The target is a bacterial 8-oxo-dGTP diphosphatase.

Target sequence: MNEHPHYLVAAGLIWRTDGQVLISRRLDSSAHAGCWELPGGKVEEGETVSQALVREIQEELAVVIEAGTEFNRVTHDYGSYTVTLVGLHARFIGGEPQALGVAEWRWIDPAEMLTFTFPPANTRLFEAKWNEQPQ

Starting binder: MRTEKEVLEEILESLETLYRIFQEAVEEADRRGELSPEERQELEYIGLDMRLAIIIIYMKKKRAS

Folding the sequences together gives this model.
């Protein structure tokens, strides 16, 4: 048995054709009241990250997307488990978003993103890696 | 000597201009039938990476003192 479980989580930067992106607010049963995030969820056994993103967006929001390229990933060690959050570009294909597994959703201009409160892991997907110079 | 915020602001303006020029060129090539569907899709993701870079620089500028 693994003493230090590791979870892989897909997160989508989901672009509409007008350049807006989809964000959602978690159904809060825990520590993130009022936090927004890039929608997504855990990658299950037998799925790719892309497949997990497509499934989670359908389940949570009733939206059809085409998953695209990975733009970043970040790993955080919580001590008793680790999480790797994988950020993918995605294209909105269709469907009217519904709050099926989220408290709220919005299409926003990306320039407005900092007006919303995100958990640190989500914001780290957007951090430049300039201090990680090749050795 | 410019501040970090001023430098990032100039870079951001340059990236936004570059993105518009890039998009115009892609749209023109597409209109002329010069792109396969696969080529069009590849350029679309390159454009999304440019949009992401703009987001990243914007966030870094907002954190600059």

All structures and effects described here were predicted by computer, and none was measured in an experiment.

## Variant 1: position 48

Leucine 48, in the binder's second helix, rested against the target's Trp15 and His89 and was changed to methionine. The mutation was predicted to be neutral. Met48 kept both contacts and reached the target's Arg91, while the binder's Arg51 gained a hydrogen bond to the backbone of target Gly19. One flexible hydrophobic side chain apparently served as well as another, and the starting design remained the incumbent, the best so far.

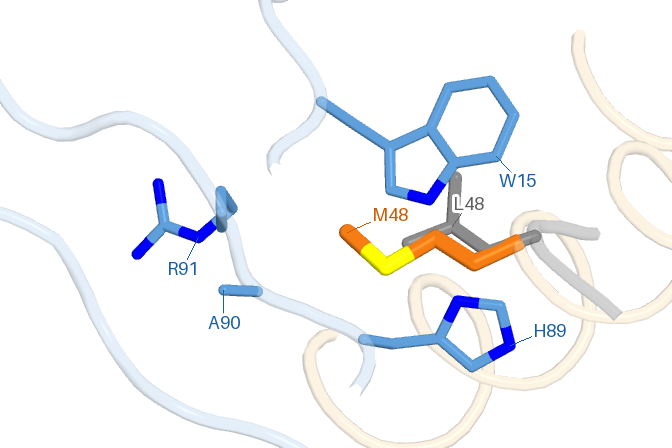
Leucine 48 to methionine, with the old side chain in gray, the new in orange, and target residues Trp15, His89, Ala90 and Arg91 in blue. Only one of the repeated predictions is pictured each time, with dashes for its possible hydrogen bonds; a bond that most other predictions lack is treated as absent in the text.

## Variant 2: positions 48 and 51

This variant combined leucine 48 to glycine with arginine 51 to glutamate, replacing two residues that leaned on the target's Trp15. The predicted effect was strongly negative, and no reliable binding mode emerged. Lost hydrophobic bulk, a loosened helix or the reversed charge could each have been responsible.

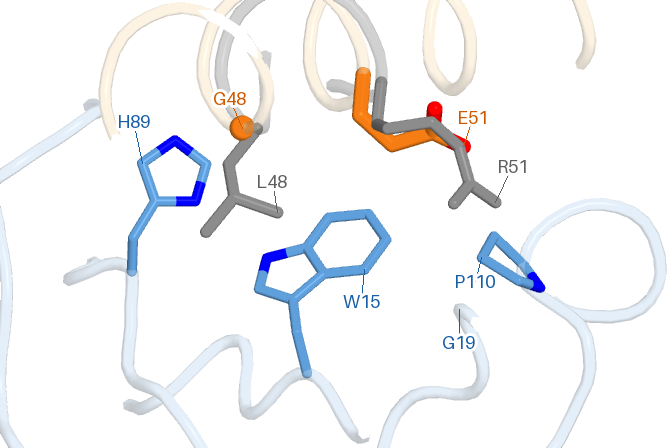
Leucine 48 to glycine and arginine 51 to glutamate, overlaid on the incumbent's pose near target Trp15 and His89.

## Variant 3: positions 41 and 58

Toward opposite ends of the same helix, glutamine 41 to arginine replaced a hydrogen-bond partner of the target's Glu66, and tyrosine 58 to glutamine removed a ring lying against its Leu114. The pair was predicted to be beneficial and gave a new incumbent. Arg41 formed a salt bridge with Glu66, whereas Gln58 only grazed the target's Ala111. Pairing opposite charges is a plausible explanation, but neither mutation was tried alone.

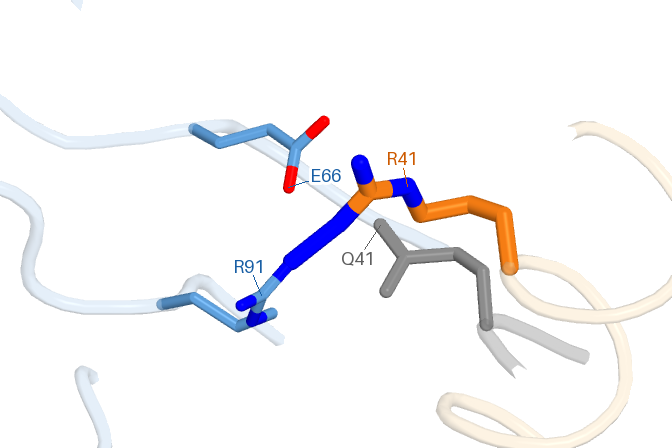
Glutamine 41 to arginine, with target Glu66 and Arg91.

## Variant 4: position 48

Leucine 48, still against the target's Trp15 and His89, was changed to methionine in the new incumbent. This was predicted to be harmless but no help. Methionine again added a contact with the target's Arg91, and it was not kept.

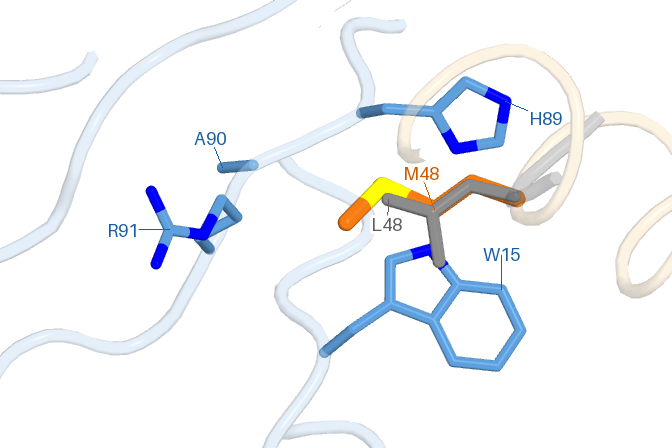
Leucine 48 to methionine, with target Trp15, His89, Ala90 and Arg91.

## Variant 5: positions 51 and 59

Arginine 51 to threonine shortened a side chain touching the target's Trp15, and methionine 59 to leucine altered one touching its Leu114. Together they were predicted to be very harmful, leaving the binder without a convincing placement. Both replacements are shorter and branched, and either may have fitted poorly.

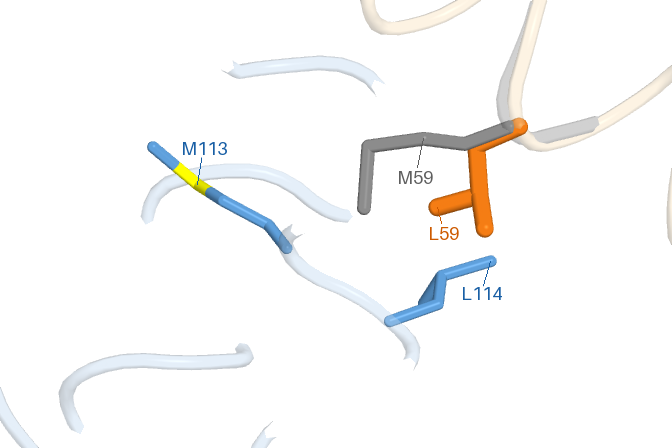
Methionine 59 to leucine, overlaid on the incumbent's pose beside target Met113 and Leu114.

## Variant 6: positions 45 and 52

Tyrosine 45, which covered the target's Gly68, Thr69, His89 and Arg91, became tryptophan. Leucine 52, nestled among the target's Leu13, Phe71, His89 and Phe126, became asparagine. The predicted effect was negative. Trp45 spread farther across the target's strands, but Asn52 lost Leu13 and His89. A polar amide in such hydrophobic surroundings may have been costly, though the larger ring cannot be ruled out.

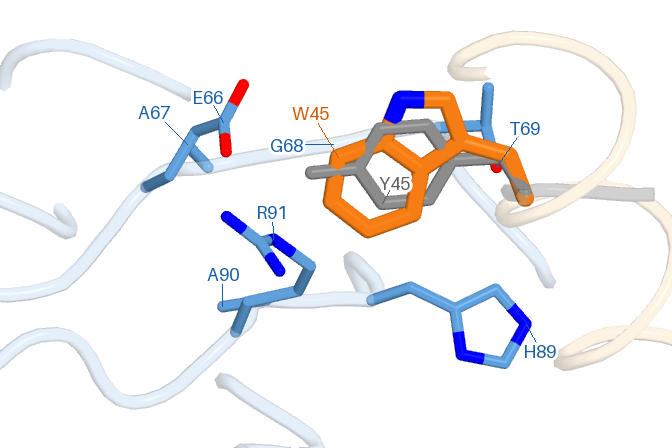
Tyrosine 45 to tryptophan, with target Glu66 through Thr69 and His89 through Arg91.

## Variant 7: position 51

Arginine 51 to glycine, on its own, removed a side chain that lay against the target's Trp15. It was predicted to be deleterious. Gly51 merely brushed the target's Trp15 and Pro110. Tyr19, in the binder's first helix, gained a hydrogen bond to the backbone of target Gly19, but binder Ile55 lost Trp15 and binder Tyr45 lost His89. Thinner coverage of Trp15 may have outweighed the gain.

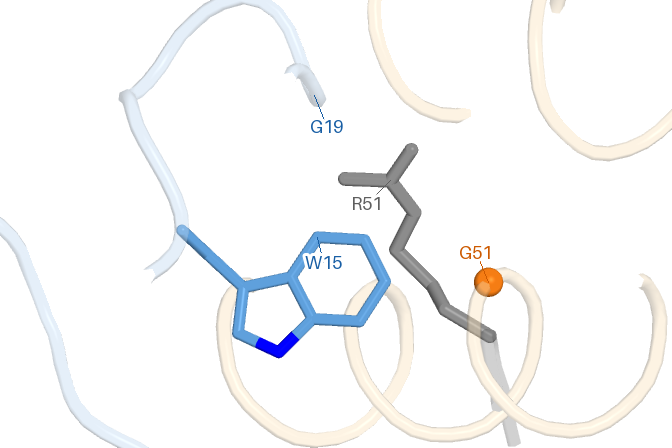
Arginine 51 to glycine, with target Trp15 and Gly19.

## Variant 8: position 45

Tyrosine 45 to phenylalanine took the hydroxyl off the ring lying over the target's Gly68, Thr69, His89 and Arg91. The change was predicted to be helpful, and this variant became the incumbent. Phe45 traded Thr69 for the target's Ala90, and the binder's Arg41 gained a hydrogen bond to the backbone of target Ala67. The hydroxyl had no evident hydrogen-bond partner on the target, so a plain ring probably settled more easily.

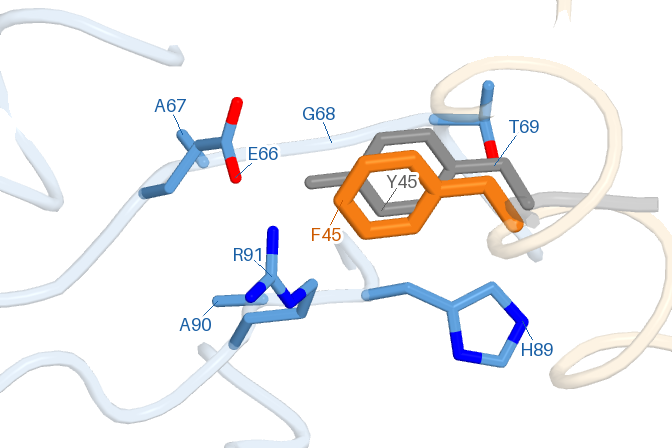
Tyrosine 45 to phenylalanine, with target Glu66 through Thr69 and His89 through Arg91.

## Variant 9: positions 51 and 56

Arginine 51, beside the target's Trp15, was changed to serine, and isoleucine 56, beside its Phe126, to leucine. The combination was predicted to be harmful. Both new residues kept the same partners, so the contacts do not explain the result.

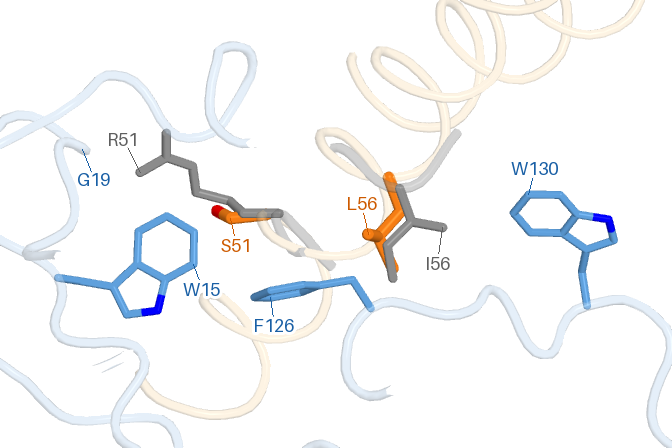
Arginine 51 to serine and isoleucine 56 to leucine, with target Trp15, Gly19, Phe126 and Trp130.

## Variant 10: positions 48 and 53

Leucine 48 to glutamine put a polar group at the contact with the target's Trp15 and His89. Alanine 53 to valine enlarged a residue with no consistent target partner. The predicted effect was severely negative, with no dependable pose. Glutamine may have been too polar for this spot, or valine, a weaker helix former than alanine, may have unsettled the binder.

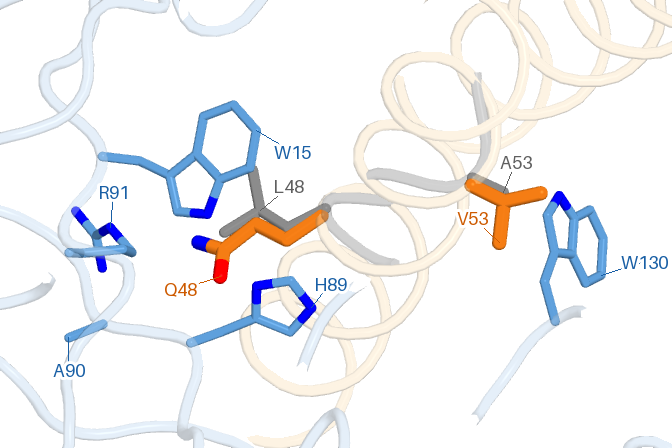
Leucine 48 to glutamine and alanine 53 to valine, overlaid on the incumbent's pose near target Trp15, His89 and Trp130.

## Variant 11: position 51

Arginine 51 to glycine was tried with Phe45 now in place, again removing a side chain from the target's Trp15. It was predicted to be strongly deleterious. Gly51 hardly reached Trp15, and the target's Leu13 lost the binder's Leu52 while gaining its Ile55. Exposing Trp15 may have hurt, but the contacts do not show why the penalty exceeded that in variant 7.

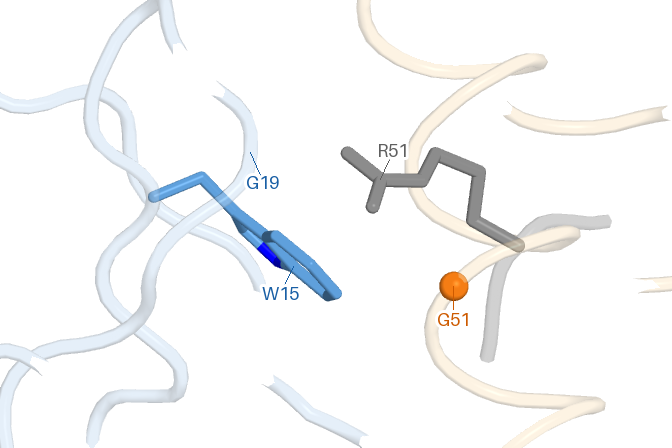
Arginine 51 to glycine, beside target Trp15 and Gly19.

## Variant 12: positions 53 and 57

Alanine 53, which had no regular contact with the target, became threonine, and isoleucine 57, which touched the target's Trp130, became proline. The prediction was sharply negative, and the binder could not be placed with confidence. Proline cannot donate the backbone hydrogen bond a helix needs, making it the likelier cause, although it was not tested separately.

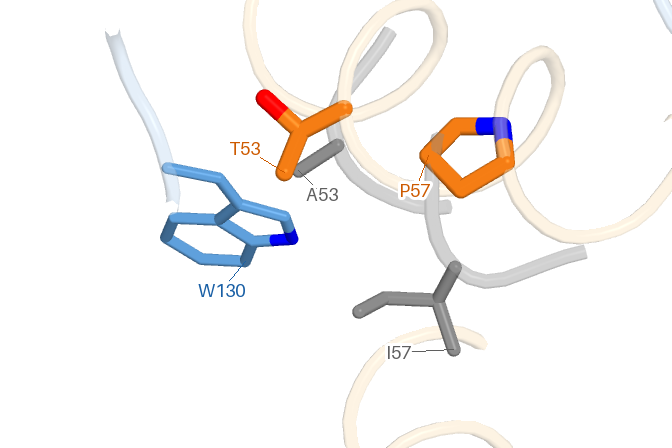
Alanine 53 to threonine and isoleucine 57 to proline, overlaid on the incumbent's pose near target Trp130.

## Variant 13: positions 58 and 59

Glutamine 58 to tyrosine restored the original residue at a faint contact with the target's Ala111. Methionine 59 to lysine introduced a charge next to its Leu114. This pair was predicted to be highly deleterious and yielded no credible complex. Since the starting design accommodated Tyr58, suspicion fell mainly on the lysine.

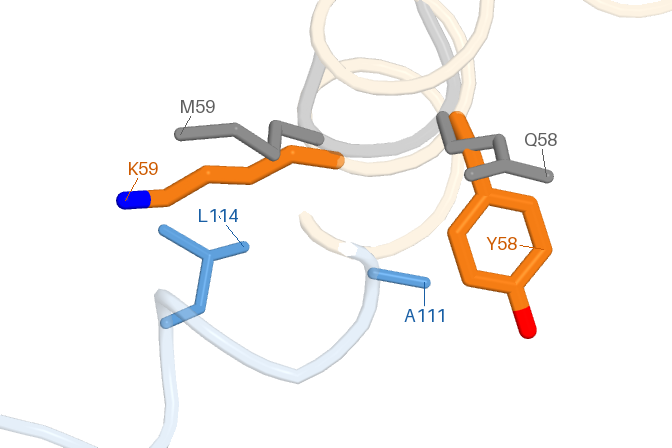
Glutamine 58 to tyrosine and methionine 59 to lysine, overlaid on the incumbent's pose beside target Ala111 and Leu114.

## Variant 14: positions 48 and 51

Leucine 48 to methionine and arginine 51 to glycine were made together. Both old residues touched the target's Trp15, and the leucine also met its His89. The predicted effect was positive, and the variant took over as incumbent.

The binder shifted on the target. Met48 spanned the target's Trp15, His89, Ala90 and Arg91, while the binder's Tyr19 lay against target Gly19 and Pro110 and hydrogen-bonded to the Gly19 backbone. Some contacts went, including binder Phe45 with His89 and binder Leu52 with Leu13.

Methionine alone had been neutral in earlier designs, and glycine alone very harmful in the same parent, so the mutations seemed to depend on each other. Glycine perhaps made room for a new pose that the longer methionine could support.

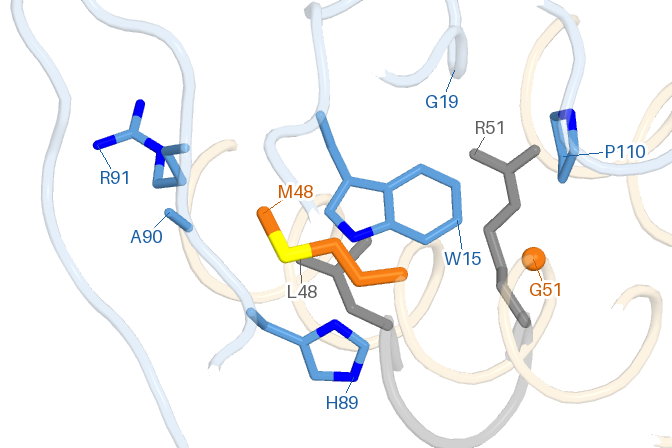
Leucine 48 to methionine and arginine 51 to glycine, with target Trp15, Gly19, His89, Ala90, Arg91 and Pro110.

## Variant 15: positions 49 and 55

Aspartate 49 to glutamate lengthened a side chain hydrogen-bonded to the target's His89. Isoleucine 55 to alanine trimmed one that sat against its Pro110, Met113 and Phe126. A large negative effect was predicted, with no trustworthy pose. A misplaced carboxylate, a gap in the hydrophobic packing, or both could account for it.

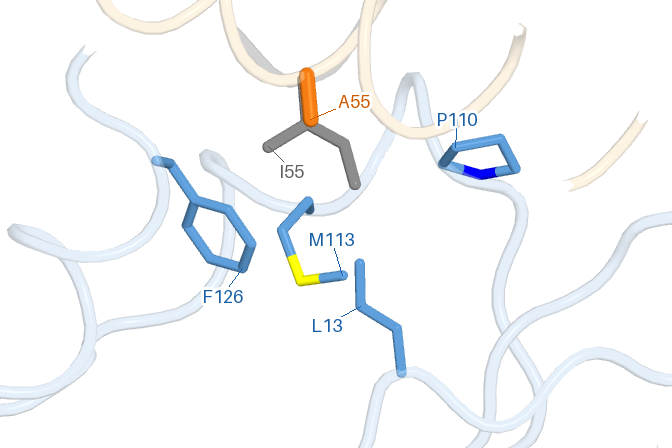
Isoleucine 55 to alanine, overlaid on the incumbent's pose among target Leu13, Pro110, Met113 and Phe126.

## Variant 16: position 59

Methionine 59, by now in contact with the target's Leu114, Thr123, Phe126 and Glu127, was changed to lysine alone. That was predicted to be very harmful, and no well-defined complex resulted. Lysine has a similar reach, but burying its charge among mostly uncharged neighbors was probably too costly, even with Glu127 nearby.

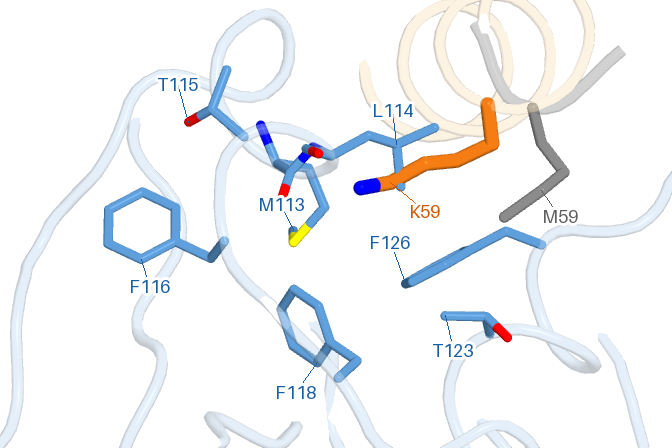
Methionine 59 to lysine, overlaid on the incumbent's pose near target Met113, Leu114, Thr123 and Phe126.

## Variant 17: position 55

Isoleucine 55 to glycine stripped away the side chain facing the target's Pro110, Met113 and Phe126. The mutation was predicted to be strongly deleterious, leaving the binder's position uncertain. As with alanine in variant 15, a hydrophobic patch was probably left unfilled, and glycine may also have weakened the helix.

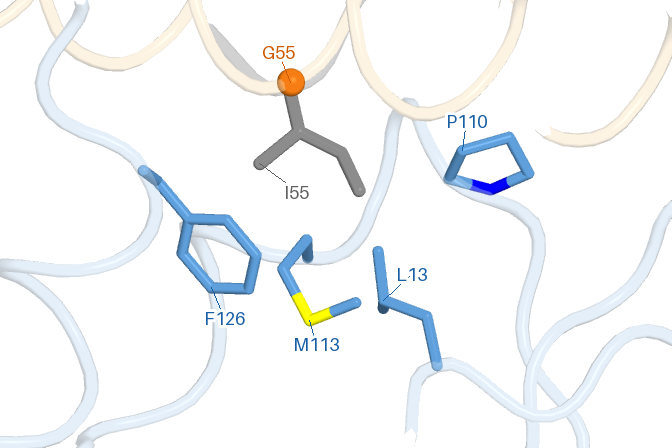
Isoleucine 55 to glycine, overlaid on the incumbent's pose among target Leu13, Pro110, Met113 and Phe126.

## What this target wants

The best design was variant 14, which carried Arg41, Phe45, Met48, Gly51 and Gln58. It was predicted to be far better than the start, with a confidently modelled interface.

Final binder: MRTEKEVLEEILESLETLYRIFQEAVEEADRRGELSPEERRELEFIGMDMGLAIIIIQMKKKRAS

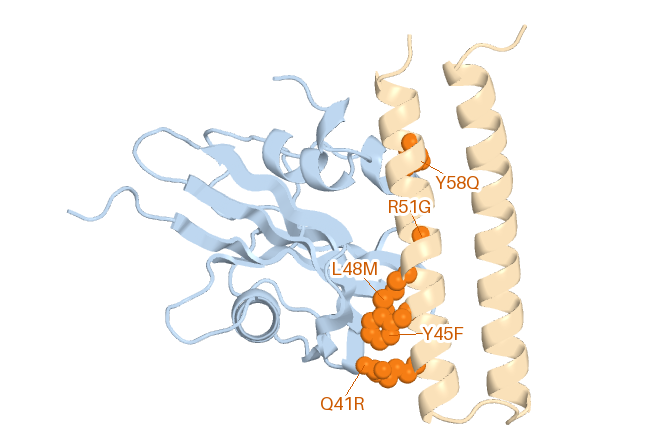
The final complex, with the target in pale blue, the binder in pale orange and the side chains that differ from the start as orange spheres.

The predictions favored a helix with a continuous hydrophobic face. That meant a plain aromatic ring at binder position 45 over the target's Gly68 and Arg91, and leucine or methionine at 48 against its Trp15 and His89. Farther along, the binder's Leu52, Ile55, Ile56 and Met59 surrounded the target's Phe126, with single mutations at 55 and 59 giving the clearest evidence of importance.

Polar partners bordered this face in the favored model. The binder's Arg41, Glu44 and Arg63 formed salt bridges with the target's Glu66, Arg91 and Glu127, respectively, and its Asp49 hydrogen-bonded to target His89. Binder Tyr19, Arg40 and Gln58 made hydrogen bonds to the target's backbone.

The predictions disfavored lysine at 59 and shrinking 55. Less certainly, because they came paired with other mutations, they also disfavored polar residues at 48 or 52 and proline within the helix. Arg51 was best left in place unless it became glycine alongside Met48, so those two positions are worth designing together.